Biochemist: An arginine projects from a helix of our target, a bacterial acylphosphatase, just past a short loop, and the binder is a nanobody modelled against that site.

The target sequence is: MKHLNIKIFGFVQGVNFRFFVEQKASELGIKGFVRNEPDGTVYVEAEAPDETLNKFVEFCKRGPTFAGVENTEIKESKFEHFSTFEIIG

The starting nanobody is: EVQLVESGGGVVQPGGSLRLSCAASGFTISDYDMYWYRQAAGIERELIASISDYGVINYVKSVKGRFTISRDNSENTMYLQMNSLRAEDTGLYYCAKERDYSDRGPPGGYDAFNYWGQGTLVTVSS

Folding the sequences together gives this model.
């Protein structure tokens, strides 16, 4: 079990990115949250086993149909024990 | 409860301008990601412009520089100013609101992530 912080750059707000991420997290059993950031990025924290997080990160790098992901920044941090996956407004 | 009513469509010559309105009720428009989509005959709806809850604006390449999305929070209304219209801009124009997370919907793509208006028709012809 690991905790990843993921910051997603590009044309990523206003393209249903948060719902795309929540849907993938639900399919994979991932806990955490996703939110829009004031700087125009999408920010995700996710907790799962390494192999599951690797799949999830690949989905985040691709994004939904109308998104234009330009870069992702990924950092491991301490485990917070999220019980759900939430979209935060 | 959530309602989106588009208006301002019509027939216009190439090079002309139209201003579309999306009157919203049942929610505060500035709290959500909001979208303009269009649908030409026989084609799937395409996203053309959006404004995020943080006010981040995106346009697709084909309309960038010609169309301007805006909102008036006092009127709870989103607008699309369309200038330099082309025949290719002909279609049914929809506004859309992103759902609340707490308002659980079925799994699916972006059609299921949004509430939709009924659309307003724009025809660009000589």

How do they meet?

Structural biologist: The structures and the direction of every binding change are computed, and no measurement confirms them. Numbering is sequential along each chain and follows no antibody scheme. That arginine is the target's Arg18, which forms salt bridges with the binder's Asp33, Asp53 and Glu98. CDR1 and CDR2 meet the target loop around Gln13 and Gly14, CDR3 covers target Phe19, and the framework rests against target Phe66. Each design is made from, and compared with, the best so far, which we call the template.

Biochemist: What does R99Y do in CDR3?

Structural biologist: Predicted affinity is much lower. The binder's Arg99 lies against target Phe19, whereas the tyrosine version has no reliable placement on the target. A rigid ring may not fit where a flexible chain does.

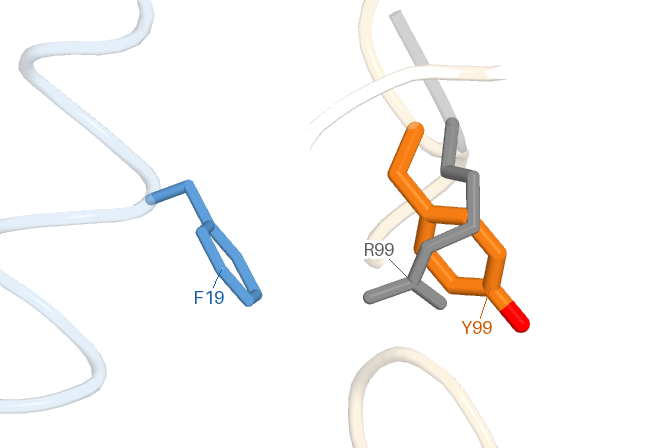
R99Y is shown with target Phe19, with the old side chain gray, the new one orange and target residues blue. These views use one predicted model apiece and draw its polar contacts as dashes; the description keeps to bonds found in a majority of the models.

Biochemist: And E98T, next door?

Structural biologist: The calculation strongly disfavors it. Binder Glu98 pairs with the target's Arg18, hydrogen-bonds to its Asn16 and touches its Phe19. No trustworthy complex emerges with threonine, which probably lacks both the reach and the charge for that role.

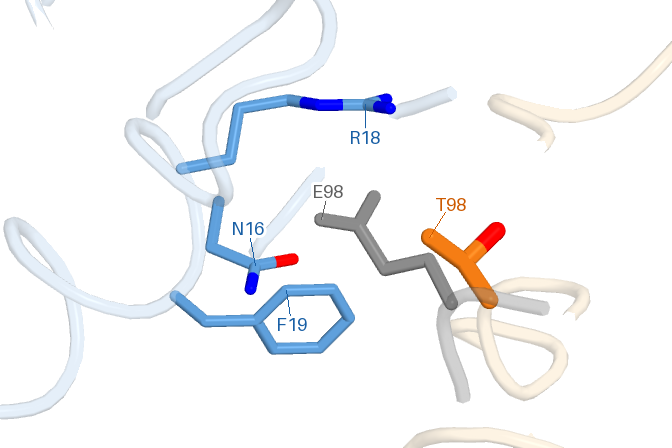
E98T is shown with target Asn16, Arg18 and Phe19.

Biochemist: How does S50D fare in CDR2?

Structural biologist: It is heavily disfavored. Binder Ser50 sits against target Gly14 and hydrogen-bonds to its backbone. The aspartate design's position is uncertain, but a larger, charged group is plausibly hard to bury so near the main chain.

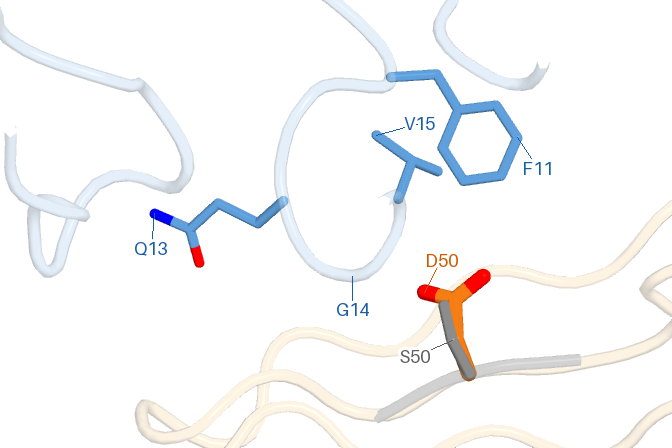
S50D appears beside target Phe11, Gln13, Gly14 and Val15.

Biochemist: What about D100W in CDR3?

Structural biologist: Predicted affinity falls sharply. Binder Asp100 only grazes target Phe19, and the tryptophan design has no dependable arrangement, so the contacts don't explain the loss.

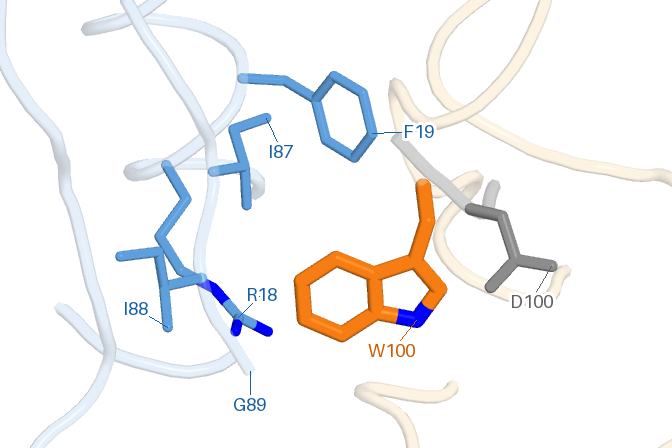
D100W is drawn with target Arg18, Phe19, Ile87, Ile88 and Gly89.

Biochemist: And V56D in CDR2?

Structural biologist: That is strongly disfavored. Binder Val56 rests against target Gln13, and with aspartate the nanobody cannot be placed reliably. Covering a charged group there likely costs more than covering a nonpolar one, since it must shed bound water.

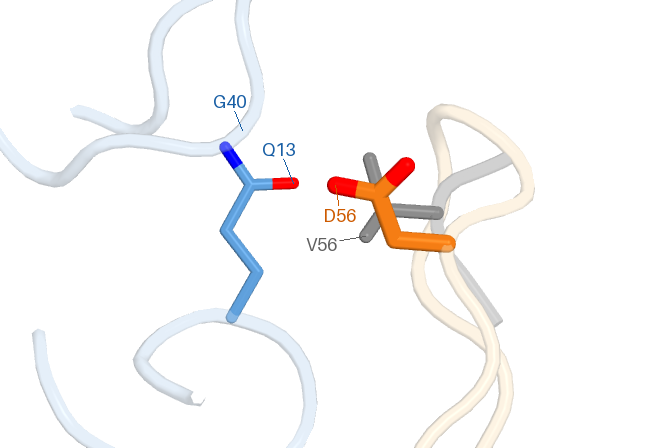
V56D is shown near target Gln13 and Gly40.

Biochemist: What happens with S50Q?

Structural biologist: Predicted affinity is far lower. Where binder Ser50 bonds to the backbone of target Gly14, glutamine yields no credible complex. Both a neutral and an acidic replacement fare badly, which suggests that space is the shared problem.

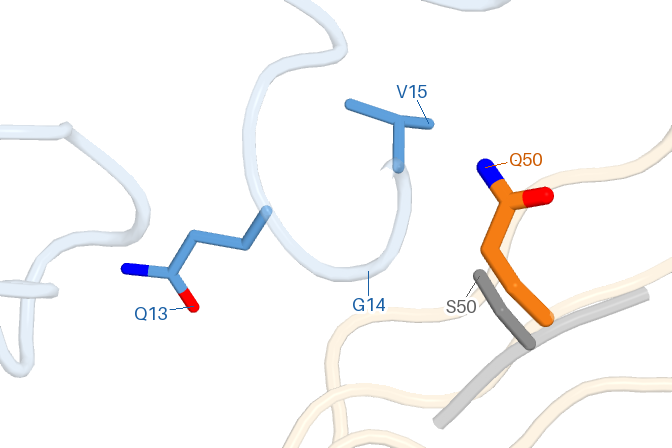
S50Q appears with target Gln13, Gly14 and Val15.

Biochemist: How about Y54R, also in CDR2?

Structural biologist: The calculation favors it, and it becomes the template. Binder Tyr54 lies across the target's Asn36, Glu37 and Pro38. Arginine keeps those contacts, reaches target Gln13 and hydrogen-bonds to the Asn36 backbone. Its long chain seems to preserve the packing while bringing a donor to a backbone carbonyl.

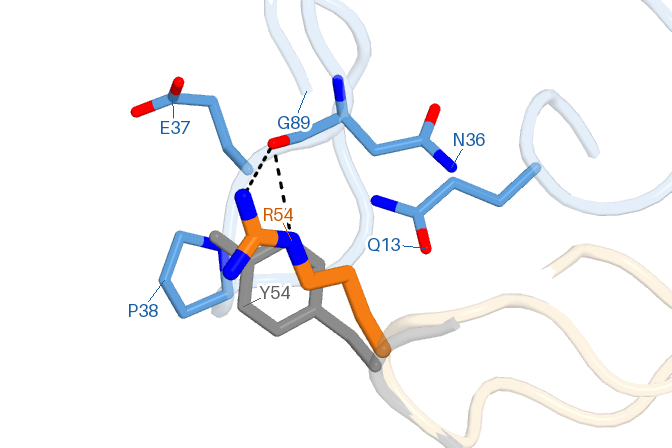
Y54R is drawn with target Gln13, Asn36, Glu37 and Pro38.

Biochemist: What does Y101Q do in CDR3?

Structural biologist: Predicted affinity is higher, so the mutation joins Y54R in the template. Before it, binder Tyr101 bonds to the backbone of target Phe85 and touches target Ile87. Glutamine bonds to the backbones of both and lies against target Glu86 and Ile87. An amide can donate and accept hydrogen bonds, which probably suits this stretch of strand. Elsewhere, binder Tyr35 gains a bond to the backbone of target Asn16.

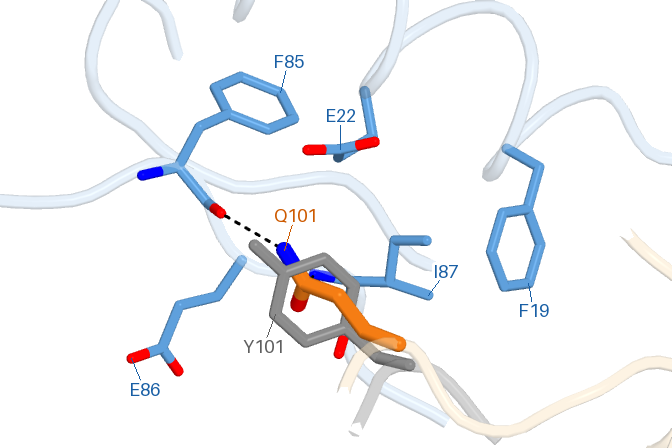
Y101Q is shown with target Phe19, Glu22, Phe85, Glu86 and Ile87.

Biochemist: And R54Y+N58D+R99Y together?

Structural biologist: The combination is strongly disfavored, with no reliable complex. In the template, binder Arg54 bonds to the backbone of target Asn36, binder Asn58 touches target Phe11 and bonds to the Gln13 backbone, and binder Arg99 just brushes target Phe19. R99Y is already damaging alone in the starting design, but the blame here cannot be divided.

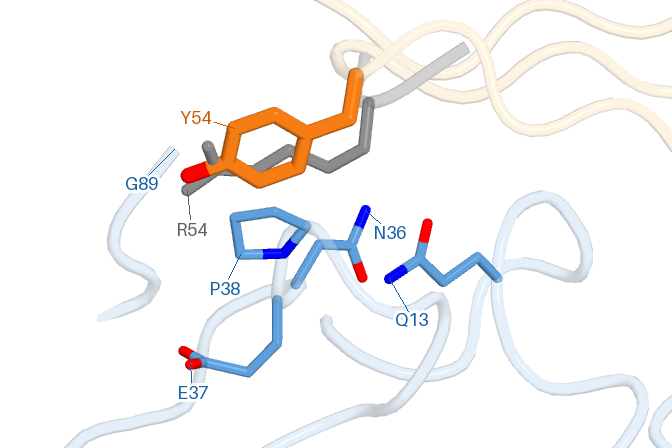
R54Y is drawn with target Gln13, Asn36, Glu37 and Pro38.

Biochemist: What about P107G in CDR3?

Structural biologist: It is favored and enters the template. Neither proline nor glycine keeps a consistent contact with the target, and binder Tyr35 loses its bond to the backbone of target Asn16. The contacts don't account for the gain, though a more flexible loop might settle more easily.

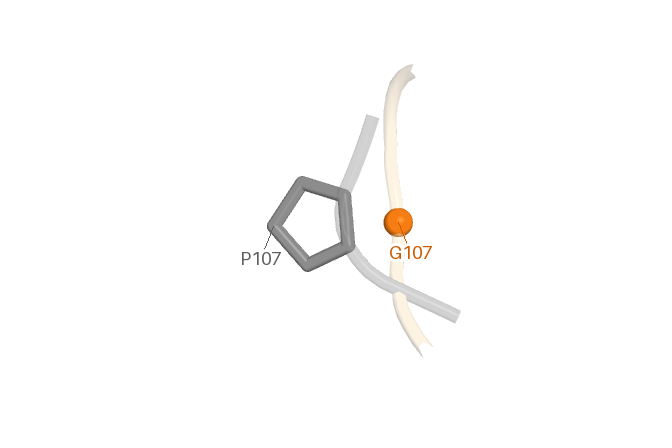
P107G is shown with no target residue close enough to draw.

Biochemist: How does D53E+E98S+R104S come out?

Structural biologist: Predicted affinity drops steeply. In the template, binder Asp53 and Glu98 pair with target Arg18, while binder Arg104 in CDR3 pairs with target Glu22 and leans on Phe19. The new design has no dependable placement. Removing or shifting those charges is a likely cause, though no mutation is isolated.

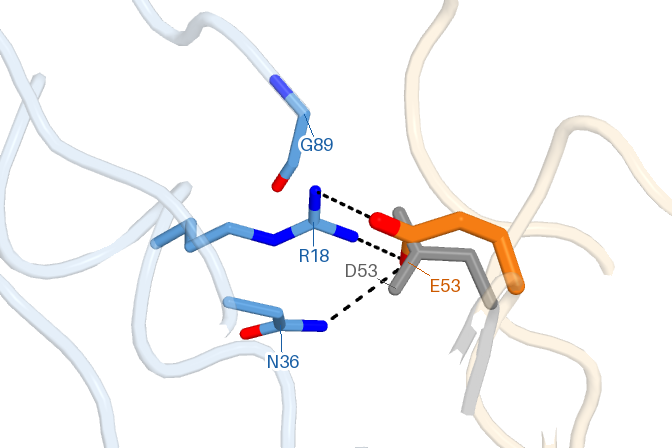
D53E appears with target Arg18, Asn36 and Gly89.

Biochemist: And N58M in CDR2?

Structural biologist: The calculation disfavors it by a wide margin. Binder Asn58 touches target Phe11 and bonds to the backbone of target Gln13. Methionine gives no convincing complex, perhaps because it cannot replace the amide as a hydrogen-bond donor.

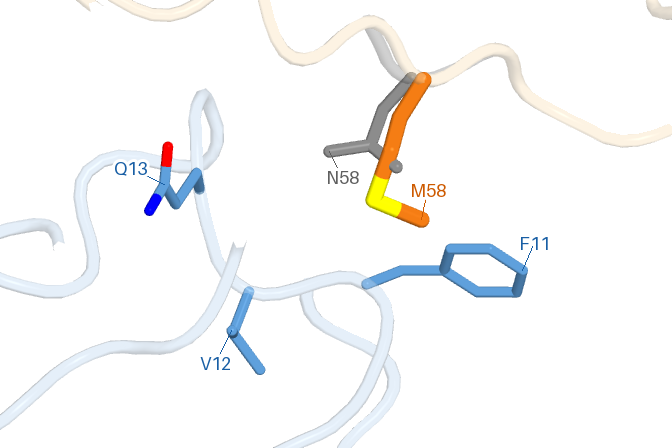
N58M, laid onto the earlier design's pose, is shown with target Phe11, Val12 and Gln13.

Biochemist: What does F113Y change in CDR3?

Structural biologist: Predicted affinity is about the same, so the template stays. Either ring lies against target Asn16 and Phe19, and the added hydroxyl makes no new bond to the target.

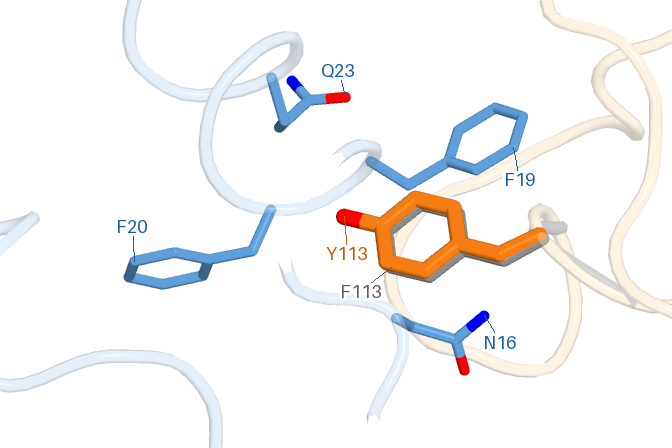
F113Y is drawn with target Asn16, Phe19, Phe20 and Gln23.

Biochemist: And V56I?

Structural biologist: The calculation is essentially indifferent, and valine is kept. Isoleucine retains the contact with target Gln13 and also reaches target Gly40, with no evident benefit. Taken with V56D, this suggests that nonpolar character matters more here than exact size.

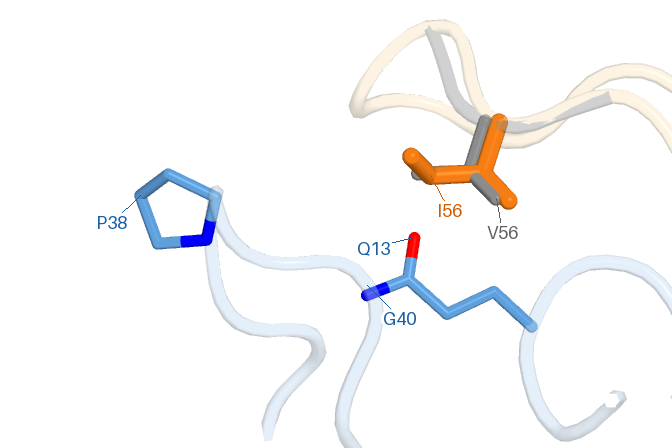
V56I is shown with target Gln13, Pro38 and Gly40.

Biochemist: How does D33R+D53S+R99Y fare, with a mutation in each CDR?

Structural biologist: It is strongly disfavored by the calculation, and the template is unchanged. Binder Asp33 and Asp53 each pair with target Arg18 and bond to target Asn36, Asp33 also bonds to the backbone of target Gly14, and binder Arg99 only skims target Phe19. The new design cannot be positioned with any certainty. Losing both acids and setting a positive charge near target Arg18 may turn attraction into repulsion, but R99Y is disfavored on its own too, so the causes cannot be separated.

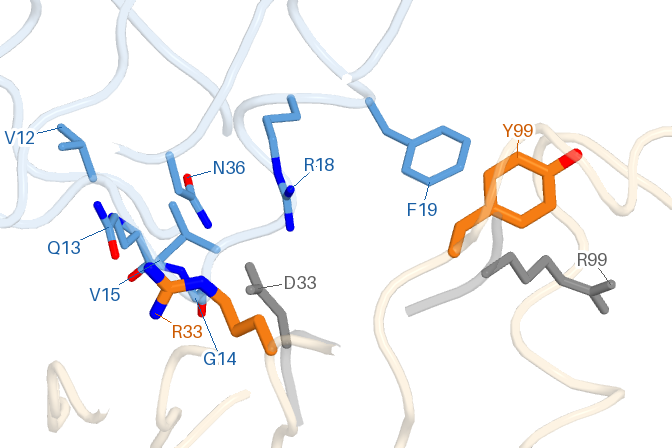
D33R+R99Y, laid onto the earlier design's pose, is shown with target residues including Gly14, Arg18, Phe19 and Asn36.

Biochemist: What about Y35G+Y110I+F113Y?

Structural biologist: Predicted affinity is higher, and this design becomes the template. In CDR1, binder Tyr35 touches target Gly14 and bonds to Asn16, contacts that glycine gives up. In CDR3, binder Tyr110 touches the target's Asn16 and Phe66 and bonds to its Thr65 backbone, while isoleucine keeps only Phe66. Binder Tyr113 meets target Asn16 and Phe19 as phenylalanine does. Elsewhere, the binder's framework Glu46 now touches target Phe66, and its Arg104 bonds to target Gln23. Less bulk may let the surfaces settle differently. F113Y alone is neutral, but no single mutation can be credited.

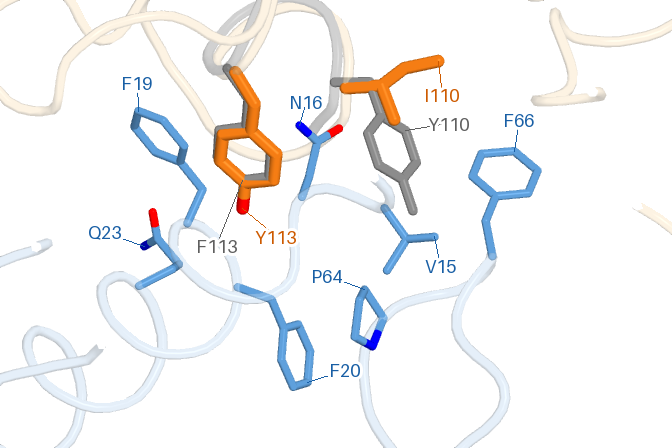
Y110I+F113Y is drawn with target residues including Asn16, Phe19, Gln23 and Phe66.

Biochemist: Which design is best overall?

Structural biologist: That one, carrying Y35G+Y54R+Y101Q+P107G+Y110I+F113Y. Its predicted affinity is far higher than the starting design's, and its interface is modelled with confidence.

Its sequence is: EVQLVESGGGVVQPGGSLRLSCAASGFTISDYDMGWYRQAAGIERELIASISDRGVINYVKSVKGRFTISRDNSENTMYLQMNSLRAEDTGLYYCAKERDQSDRGPGGGIDAYNYWGQGTLVTVSS

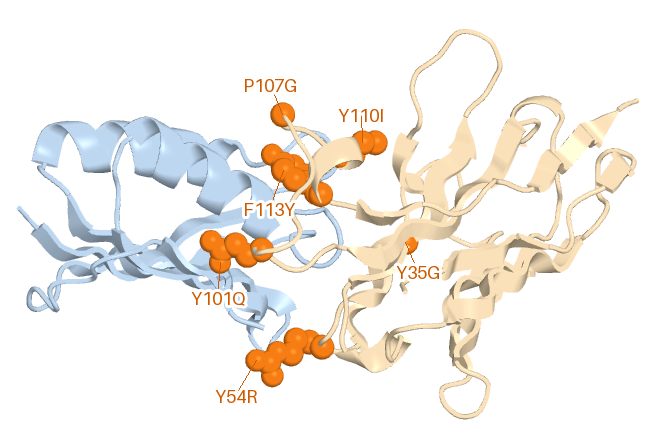
The whole final complex is shown with the target pale blue, the binder pale orange and side chains that differ from the start as orange spheres.

Biochemist: So what does this target want from a binder?

Structural biologist: The predictions favor keeping the binder's acidic Asp33, Asp53 and Glu98 around target Arg18, although only Glu98 is changed on its own. Along the target loop from Phe11 to Gly14, they favor a small serine at binder position 50, a nonpolar side chain at 56 and a hydrogen-bonding asparagine at 58. They also reward polar side chains that reach the target's backbone, with binder Arg54 bonding to Asn36 and binder Gln101 to Phe85 and Ile87.

In the best model, target Phe19 is covered by the binder's Arg99, Arg104 and an aromatic ring at 113, and target Phe66 by the binder's framework and Ile110. The calculations argue against enlarging binder position 50, putting an acid at 56 or methionine at 58, removing the acid at 98, and placing bulky rings at 99 or 100.